# Substitutions in an antibody Fv against PqqD

The target is the bacterial pyrroloquinoline quinone biosynthesis peptide chaperone PqqD.

Target sequence: MNNNVGLQRTDIVEIDPTFLFRWEEPQRAYVLLYPEGLVKLNSTAGEILAVVAQTVAVGDLLDNFIAKYNNPDIEDDILTFLEASNERGWVRIKR

Starting Fv, numbered sequentially along each chain: VH: EVKLHQSGAELVNPGASVKISCKAPGYTFTNPKMEWVKQRPGHGLEWIGEIDLKKGKTNYNEKFKDKATFTADTSSNTAYMQLSSLTSDDSAVYYCAKSFEYYWGQGTTVTVSS VL: DIELTQSPSSMYASLGERVTITCKASQDIFDFLNWFQQKPGKSPKTLIYHADQLADGVPSRFSGSGSGQDYSLIISSLEFEDMGIYYCLQDIKRPYTFGGGTKLELK

Predicted complex (target, then binder):
């Protein structure tokens, strides 16, 4: 294991200020709006980002979804999504 | 509408190096990544890696980390891929693609002679 | 690595027919799934990104659907120019990986 670990449970995640996260009735989905367009989110992504929109510790977010789905195996999937979201600029990390 | 433009075909000797260029239009705003992809005749597509055109950060497929080197010139919006120590297995068409959401380059054929 | 399994590997279809090509991922990829078309001798062309977003200049007969691990590319009414090989790709987790391709031929 090297020092280049991903997200830590103590990391704080939030929607990047360049995006507006909201429900869009014509799309019937959560979206991220930015000046040049929008990103439509599937229901699972929308649920995760709805928690991120409240500015939350990664650990608390993970515990929430593990309890909700009663399945600890989803942790890797959620972390992968959060990392991909951060790389797309949707989510920023406050340490 | 402007597309990605790649440098021309290369015929090279085994053991040599080649450098392929890929010029992007001046404004790509949501995802600054330039992706590099290999396709051998009758073969599928393989992701080689990527470079962030704005920040210069690279990510390589482990399979290609000792083969490919990415650079970029942010002032000209041009990405480069150097392939080193060429063998016959490196004979392929190489594509650049803008973030997989937009355009692909026209491809650069590299042929490694025997 | 995330595996993408495309089905079918090849198929024949008639003009005007509805065509469905599937791509199954080995884990949830959260709609980070793209579709490309490659005609003989040409570079790939982006058709669909982020599972269901139609790329600029792509005809509306193309659409994408699915979520989680199961995704589909749909051609509502097949046309002459739709012959070629179709690929899916996941771009959520490195290394990014392509499906094996689906060759679409006219009857």
């Amino acid at each position: 294991m090297n020092n280049n670990v991903g997200l830590q449970r103590t990391d704080i995640v939030e929607i990047d200020p360049t995006f507006l996260f909201r429900w869009e009735e014509p799309q019937r989905a959560y979206v991220l709006l930015y000046p040049e367009g929008l990103v439509k989110l599937n229901s699972t992504a929308g649920e995760i980002l709805a928690v991120v929109a409240q500015t939350v510790a990664v650990g608390d977010l993970l515990d929430n979804f593990i309890a909700k789905y009663n399945n600890p195996d989803i942790e890797d999937d959620i972390l992968t999504f959060l990392e991909a979201s951060n790389e797309r600029g949707w989510v920023r990390i406050k340490r | 509408e402007v597309k990605l433009h790649q440098s021309g075909a290369e015929l090279v000797n085994p053991g040599a190096s080649v450098k392929i260029s890929c010029k992007a239009p001046g404004y790509t705003f949501t995802n600054p990544k330039m992706e590099w992809v290999k396709q051998r005749p009758g073969h599928g597509l393989e992701w080689i890696g990527e470079i962030d055109l704005k920040k210069g950060k690279t990510n390589y497929n482990e399979k290609f980390k000792d083969k490919a080197t990415f650079t970029a010139d942010t002032s000209s919006n041009t990405a480069y891929m150097q392939l080193s120590s060429l063998t016959s297995d490196d004979s392929a068409v190489y594509y650049c693609a803008k973030s997989f959401e937009y355009y692909w380059g026209q491809g650069t054929t590299v042929t490694v002679s025997s | 690595d995330i595996e993408l399994t495309q089905s079918p590997s090849s198929m024949y279809a008639s003009l005007g027919e509805r065509v469905t090509i599937t791509c199954k991922a080995s884990q949830d990829i959260f709609d980070f799934l793209n579709w490309f078309q490659q005609k003989p001798g040409k570079s790939p062309k982006t058709l669909i990104y982020h599972a269901d977003q139609l790329a600029d200049g792509v005809p509306s007969r193309f659409s994408g659907s699915g979520s989680g691990q199961d995704y589909s590319l749909i051609i509502s009414s097949l046309e002459f120019e739709d012959m070629g090989i179709y690929y899916c790709l996941q771009d959520i987790k490195r290394p990014y990986t392509f499906g094996g391709g689906t060759k679409l031929e006219l009857k």

All structures and binding changes here are predicted by a computational model, and none is measured.

## The light-chain loops and neighboring VH positions

The first candidate, VL D52Y/I92V, is computed to be favorable relative to the starting design. D52 only grazes target K40, whereas Y52 lies against it and hydrogen-bonds to its backbone. The smaller V92 loosens the contact I92 had with target T80 and A84, and VL F30 loses target I48. The tyrosine's reach is the likelier source of the gain, and both substitutions enter the running best.

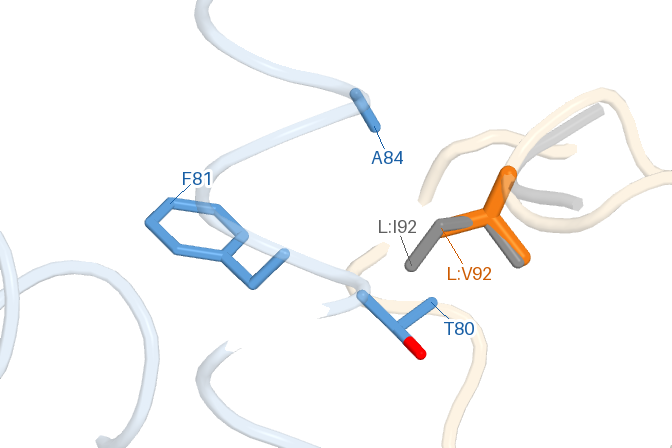
VL I92V beside target T80, F81 and A84, with the old side chain gray, the new one orange and target residues blue. Each close-up shows one of several predicted models, with close polar atoms joined by dashes; the description keeps to bonds found in a majority of the models.

With VH N59Q/F100P, the modelled interaction gets much weaker. Position 59 has no stable target contact either way. P100 gains contact with target R88, but VL D91 loses its backbone hydrogen bond to that arginine and VL H50 loses target V39. Proline may reshape CDR-H3 enough to disturb its neighbors. The running best is unchanged.

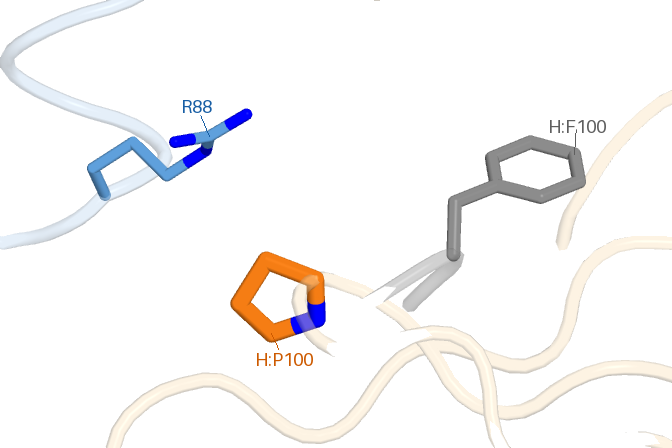
VH F100P near target R88, with the old binder laid onto the new pose.

VH K57Y/VL D31N is predicted to boost binding. Neither residue at VH 57 engages the target. VL D31 only brushes target K40 and N42, while N31 hydrogen-bonds to the K40 backbone. An amide can donate a hydrogen bond where a carboxylate cannot, which plausibly explains the gain. Both substitutions carry forward.

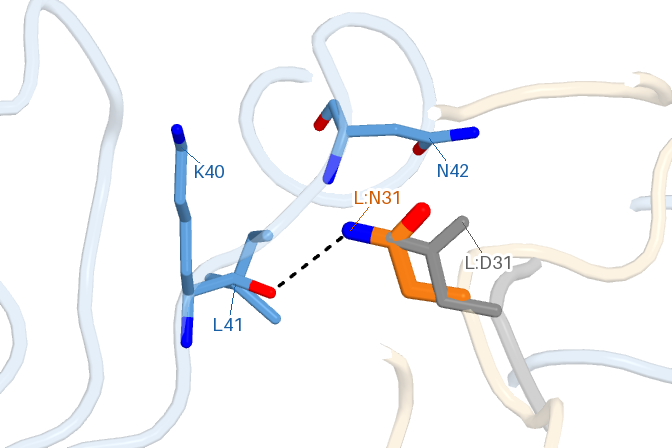
VL D31N with target K40, L41 and N42.

## VL contacts with the target helices and the N42 loop

For VL F32T/D91E, the predicted effect is strongly negative. In the running best, F32 rests against target F81, A84, R88 and W90, while D91 holds R88 through a salt bridge and a backbone hydrogen bond. The model cannot place the variant reliably, so its contacts are unknown. Threonine is probably too small for that largely nonpolar patch, and the longer glutamate may misplace its charge. The pair is dropped.

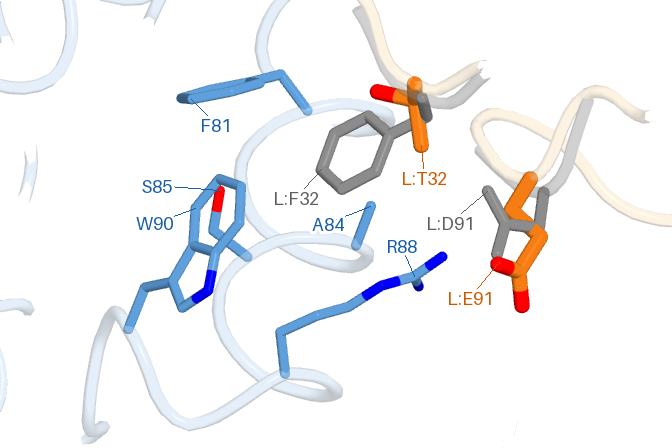
VL F32T/D91E laid onto the earlier design's pose, with target F81, A84, S85, R88 and W90.

VL V92P/R94Y ranks far lower than the running best. P92 touches target T80 and A84 as lightly as valine does, but Y94 trades the salt bridge between R94 and target E87 for a glancing contact. The Fv shifts, and VL F30 loses target A45. The missing charge pair is a likely cost, though proline could also distort CDR-L3.

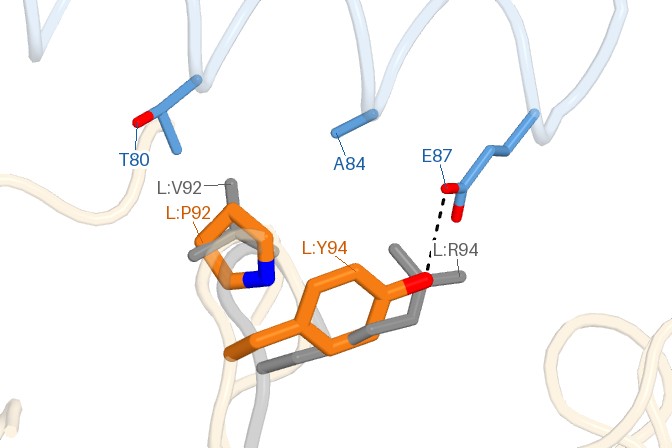
VL R94Y and V92P near target T80, A84 and E87.

VL D28H/N31W is computed to be highly unfavorable. It replaces the residues that hydrogen-bond to target N42 (D28) and the K40 backbone (N31), and no dependable binding mode emerges. This polar edge may suit short side chains better than rings. The running best stays.

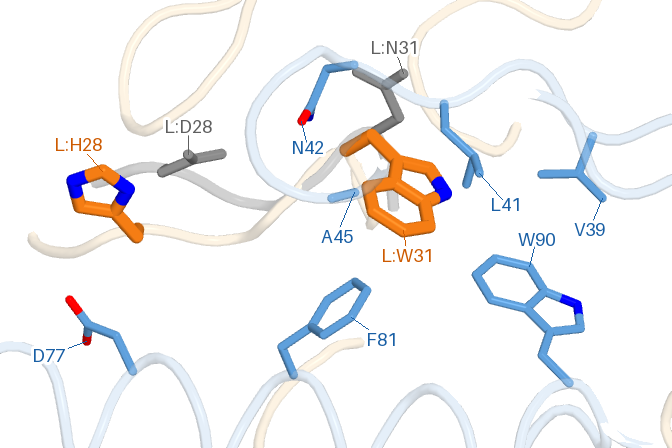
VL N31W and D28H with target V39, L41, N42, A45, D77, F81 and W90.

## CDR-L1 and CDR-L2 around target K40 and W90

The candidate VL F32L/Y52W is predicted to diminish binding. L32 keeps target R88 and W90 but no longer reaches F81 or A84. W52 lies against target K40 much as tyrosine does. VL N31 gains contact with target N42, while VL Q53 loses its hydrogen bond to the target L38 backbone. Leucine seems to cover too little of the patch, although the tryptophan may share the cost. Neither is kept.

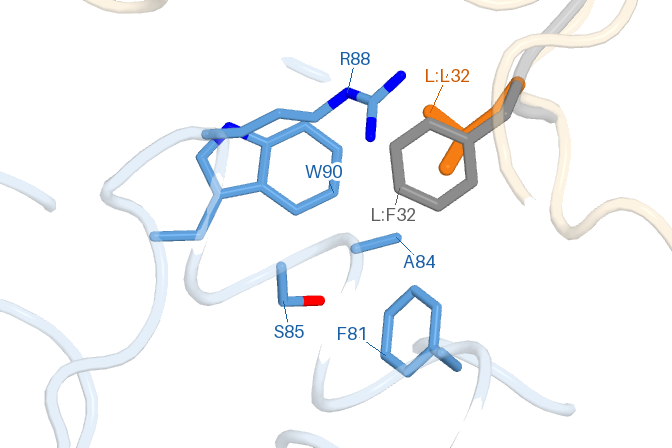
VL F32L against target F81, A84, S85, R88 and W90.

The modelled interaction gets weaker with VH P32Y/VL H50Y. VH Y32 gives up proline's faint contact with target E87, while VL Y50 touches target V39 as well as the W90 that histidine meets. Elsewhere, VH K55 hydrogen-bonds to target N86 and VH F100 reaches target R88. However, VL Y52 loses target K40 and VL D91 loses its backbone bond to R88. The larger ring at VL 50 may displace better contacts than it adds, and the candidate is set aside.

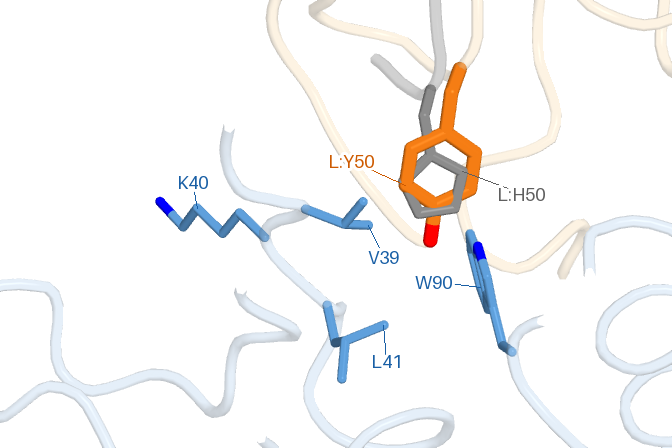
VL H50Y near target V39, K40, L41 and W90.

VL N31R/Y49F has a large negative predicted effect. Framework residue Y49 has no lasting target contact, whereas N31 bonds to the target K40 backbone. The variant's placement is too uncertain to show new contacts. Arginine is long and would bring positive charge near a lysine, so, together with the tryptophan result, this suggests that VL 31 should stay compact.

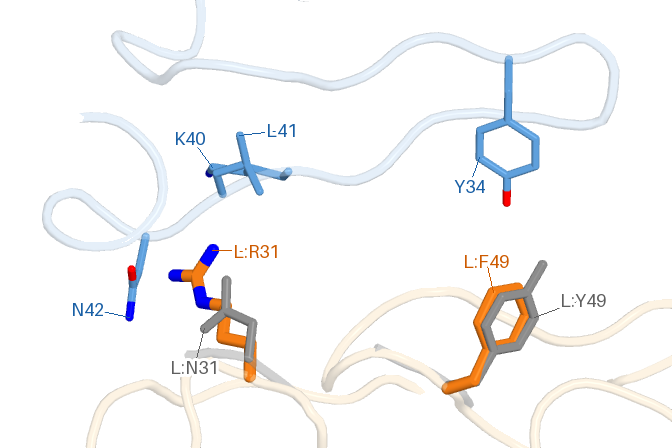
VL N31R and Y49F with target Y34, K40, L41 and N42.

VL F32R/Y49M also ranks far lower. Again the model finds no trustworthy arrangement. Since Y49 does not engage the target, suspicion falls on R32, which replaces the ring over target F81, A84 and W90 with a charge next to target R88. Every candidate lacking VL F32 has fallen behind, though always with a second substitution, and the running best retains it.

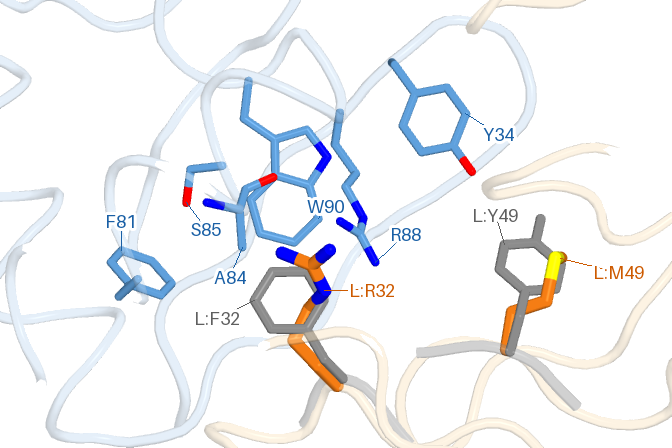
VL F32R/Y49M laid onto the earlier design's pose, with target Y34, F81, A84, S85, R88 and W90.

## Charge pairs in CDR-H1 and CDR-L3

VH P32L/K33P is computed to be unfavorable. P32 skims target E87 and K33 forms a salt bridge with it, but neither replacement engages the target. VH K55 gains a hydrogen bond to the E87 backbone and VL V92 settles against target T80. These apparently fail to compensate for the lost charge pair, and the substitutions are discarded.

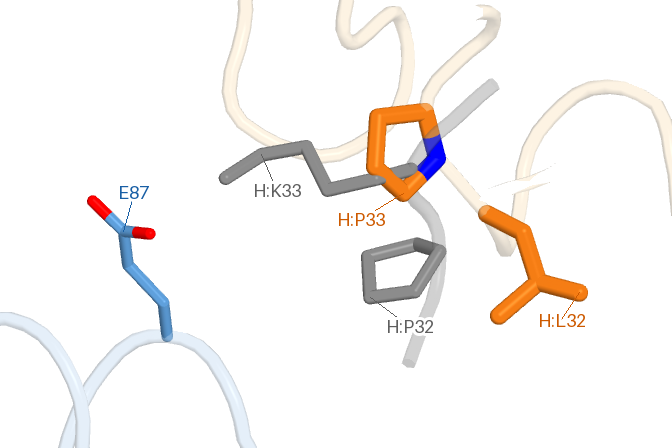
VH K33P and P32L near target E87.

VL D28H/K93I is predicted to diminish binding sharply. It removes both the hydrogen bond from D28 to target N42 and the lysine that pairs with target D76 while lying along T80. No reliable pose is found. Isoleucine cannot complement an acid, but D28H has now appeared in two candidates with large predicted losses, so either change could be responsible.

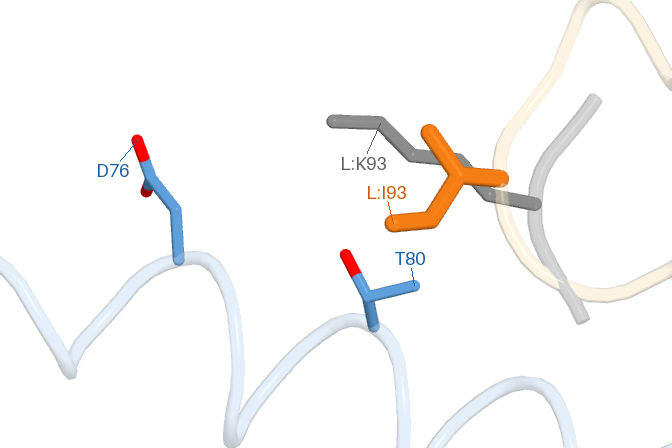
VL K93I beside target D76 and T80.

For VL Q53K/D91L, the predicted effect is negative. K53 preserves glutamine's hydrogen bond to the target L38 backbone and adds one to target Y34. L91 keeps the backbone bond to target R88 but cannot form the salt bridge. VH T58 and Y60 pick up the target's N-terminus, around M1 and N3, while VL F30 loses target D77. The lost salt bridge probably outweighs the additions, and the running best stands.

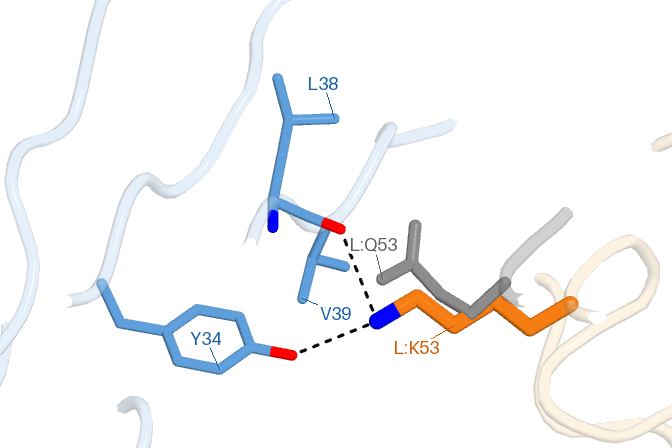
VL Q53K with target Y34, L38 and V39.

The modelled interaction becomes much weaker with VL Y52D/K93Q. Restoring aspartate at 52 leaves only a slight touch on target K40, and VL Q53 loses its bond to the target L38 backbone. Q93 hydrogen-bonds to target T80 but gives up the salt bridge with D76. Both sites plausibly contribute, so Y52 and K93 remain.

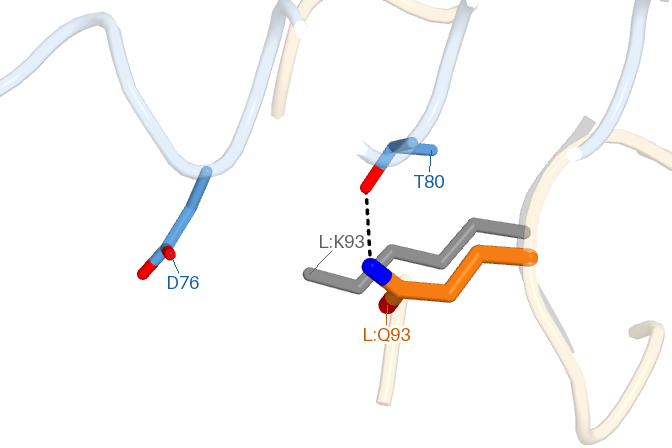
VL K93Q near target D76 and T80.

VL Q53K/K93N ranks well below the running best. K53 again bonds to target Y34 and the L38 backbone. N93 stays against target T80 without pairing with D76, and the Fv shifts position. Isoleucine, glutamine and asparagine at VL 93 all accompany large predicted losses, which points to a need for positive charge there, though none is tested alone.

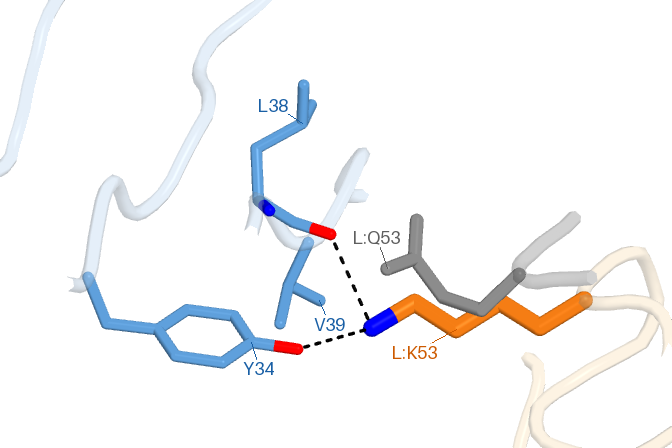
VL K93N's partner substitution, VL Q53K, with target Y34, L38 and V39.

## Aromatic positions near target E87 and K40

VH P32Y/VL Y96W is computed to be favorable. VH Y32 again loses proline's light touch on target E87, and VL W96 grazes E87 just as tyrosine does, so their own contacts do not explain the gain. Elsewhere, VH F100 now lies against target E87 and R88, and VL Q53 hydrogen-bonds to target Y34. The effect may therefore be indirect. Because P32Y ranks lower when paired with VL H50Y, its value alone is unclear. Both substitutions join the running best.

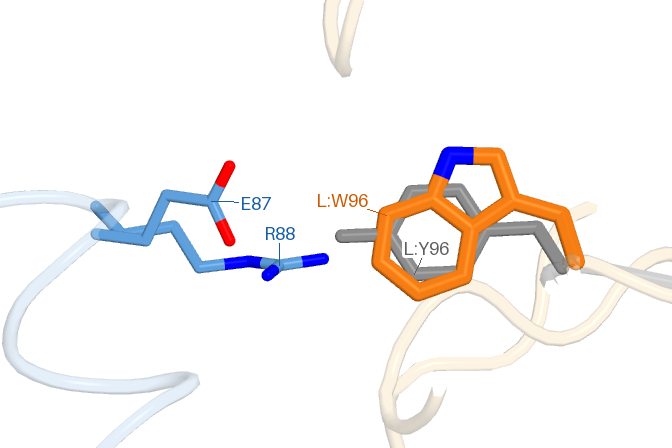
VL Y96W near target E87 and R88.

With VH Y57E/VL Y52R, the predicted effect is strongly negative. VH 57 remains out of contact, and VL R52 loses the tyrosine's hold on target K40. Hydrogen bonds also disappear between VL D28 and target N42, VL N31 and the K40 backbone, and VL Q53 and target Y34. Repulsion between arginine and K40 could loosen this whole edge. The pair is not kept.

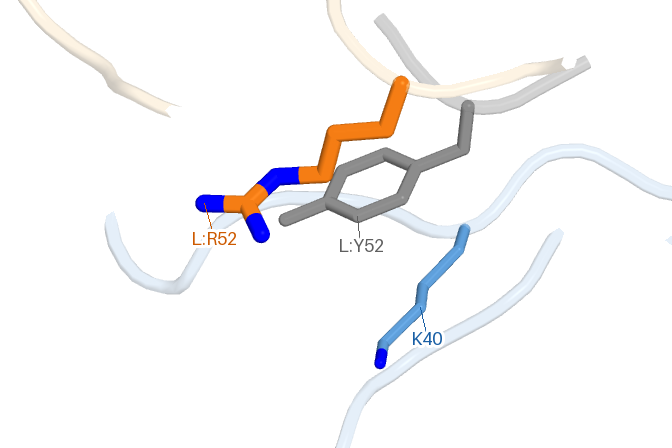
VL Y52R beside target K40.

## What the target wants from a binder

The overall best carries VH P32Y/K57Y and VL D31N/D52Y/I92V/Y96W. It ranks far higher than the starting design, and its interface is predicted with confidence.

Final sequences: VH: EVKLHQSGAELVNPGASVKISCKAPGYTFTNYKMEWVKQRPGHGLEWIGEIDLKKGYTNYNEKFKDKATFTADTSSNTAYMQLSSLTSDDSAVYYCAKSFEYYWGQGTTVTVSS VL: DIELTQSPSSMYASLGERVTITCKASQDIFNFLNWFQQKPGKSPKTLIYHAYQLADGVPSRFSGSGSGQDYSLIISSLEFEDMGIYYCLQDVKRPWTFGGGTKLELK

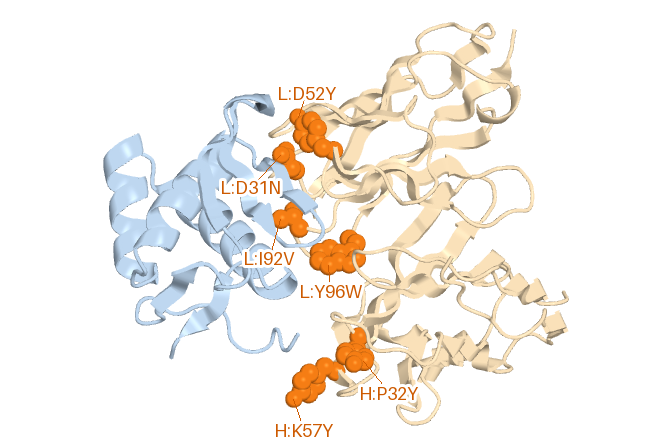
The final complex, with the target pale blue, the binder pale orange and side chains that differ from the start as orange spheres.

The predictions favor an aromatic core supplied mainly by VL. F32 covers target F81, A84, R88 and W90, flanked by F30 against target T44, A45, D77 and F81, and by H50 against target V39 and W90. VH F100 adds a ring beside target E87 and R88.

Around that core, they favor complementary charges: VL K93 for target D76, VL D91 for target R88, and VL R94 and VH K33 for target E87. VH E50 remains close to E87, a like-charge pairing that no candidate tests.

Along the target's strand and adjoining loop, the model prefers tyrosine at VL 52 against K40 and modestly sized hydrogen-bonding residues nearby: VL N31 for the K40 backbone, VL D28 for N42, and VL Q53 for Y34 and the L38 backbone.

The predictions argue against shrinking or charging VL 32, putting bulk at VL 31 or charge at VL 52, giving up salt bridges for neutral contacts, and introducing proline at the loop positions tried. Since all substitutions come in pairs, these preferences are inferences, best supported at VL 32, 52 and 93, where several replacements point the same way.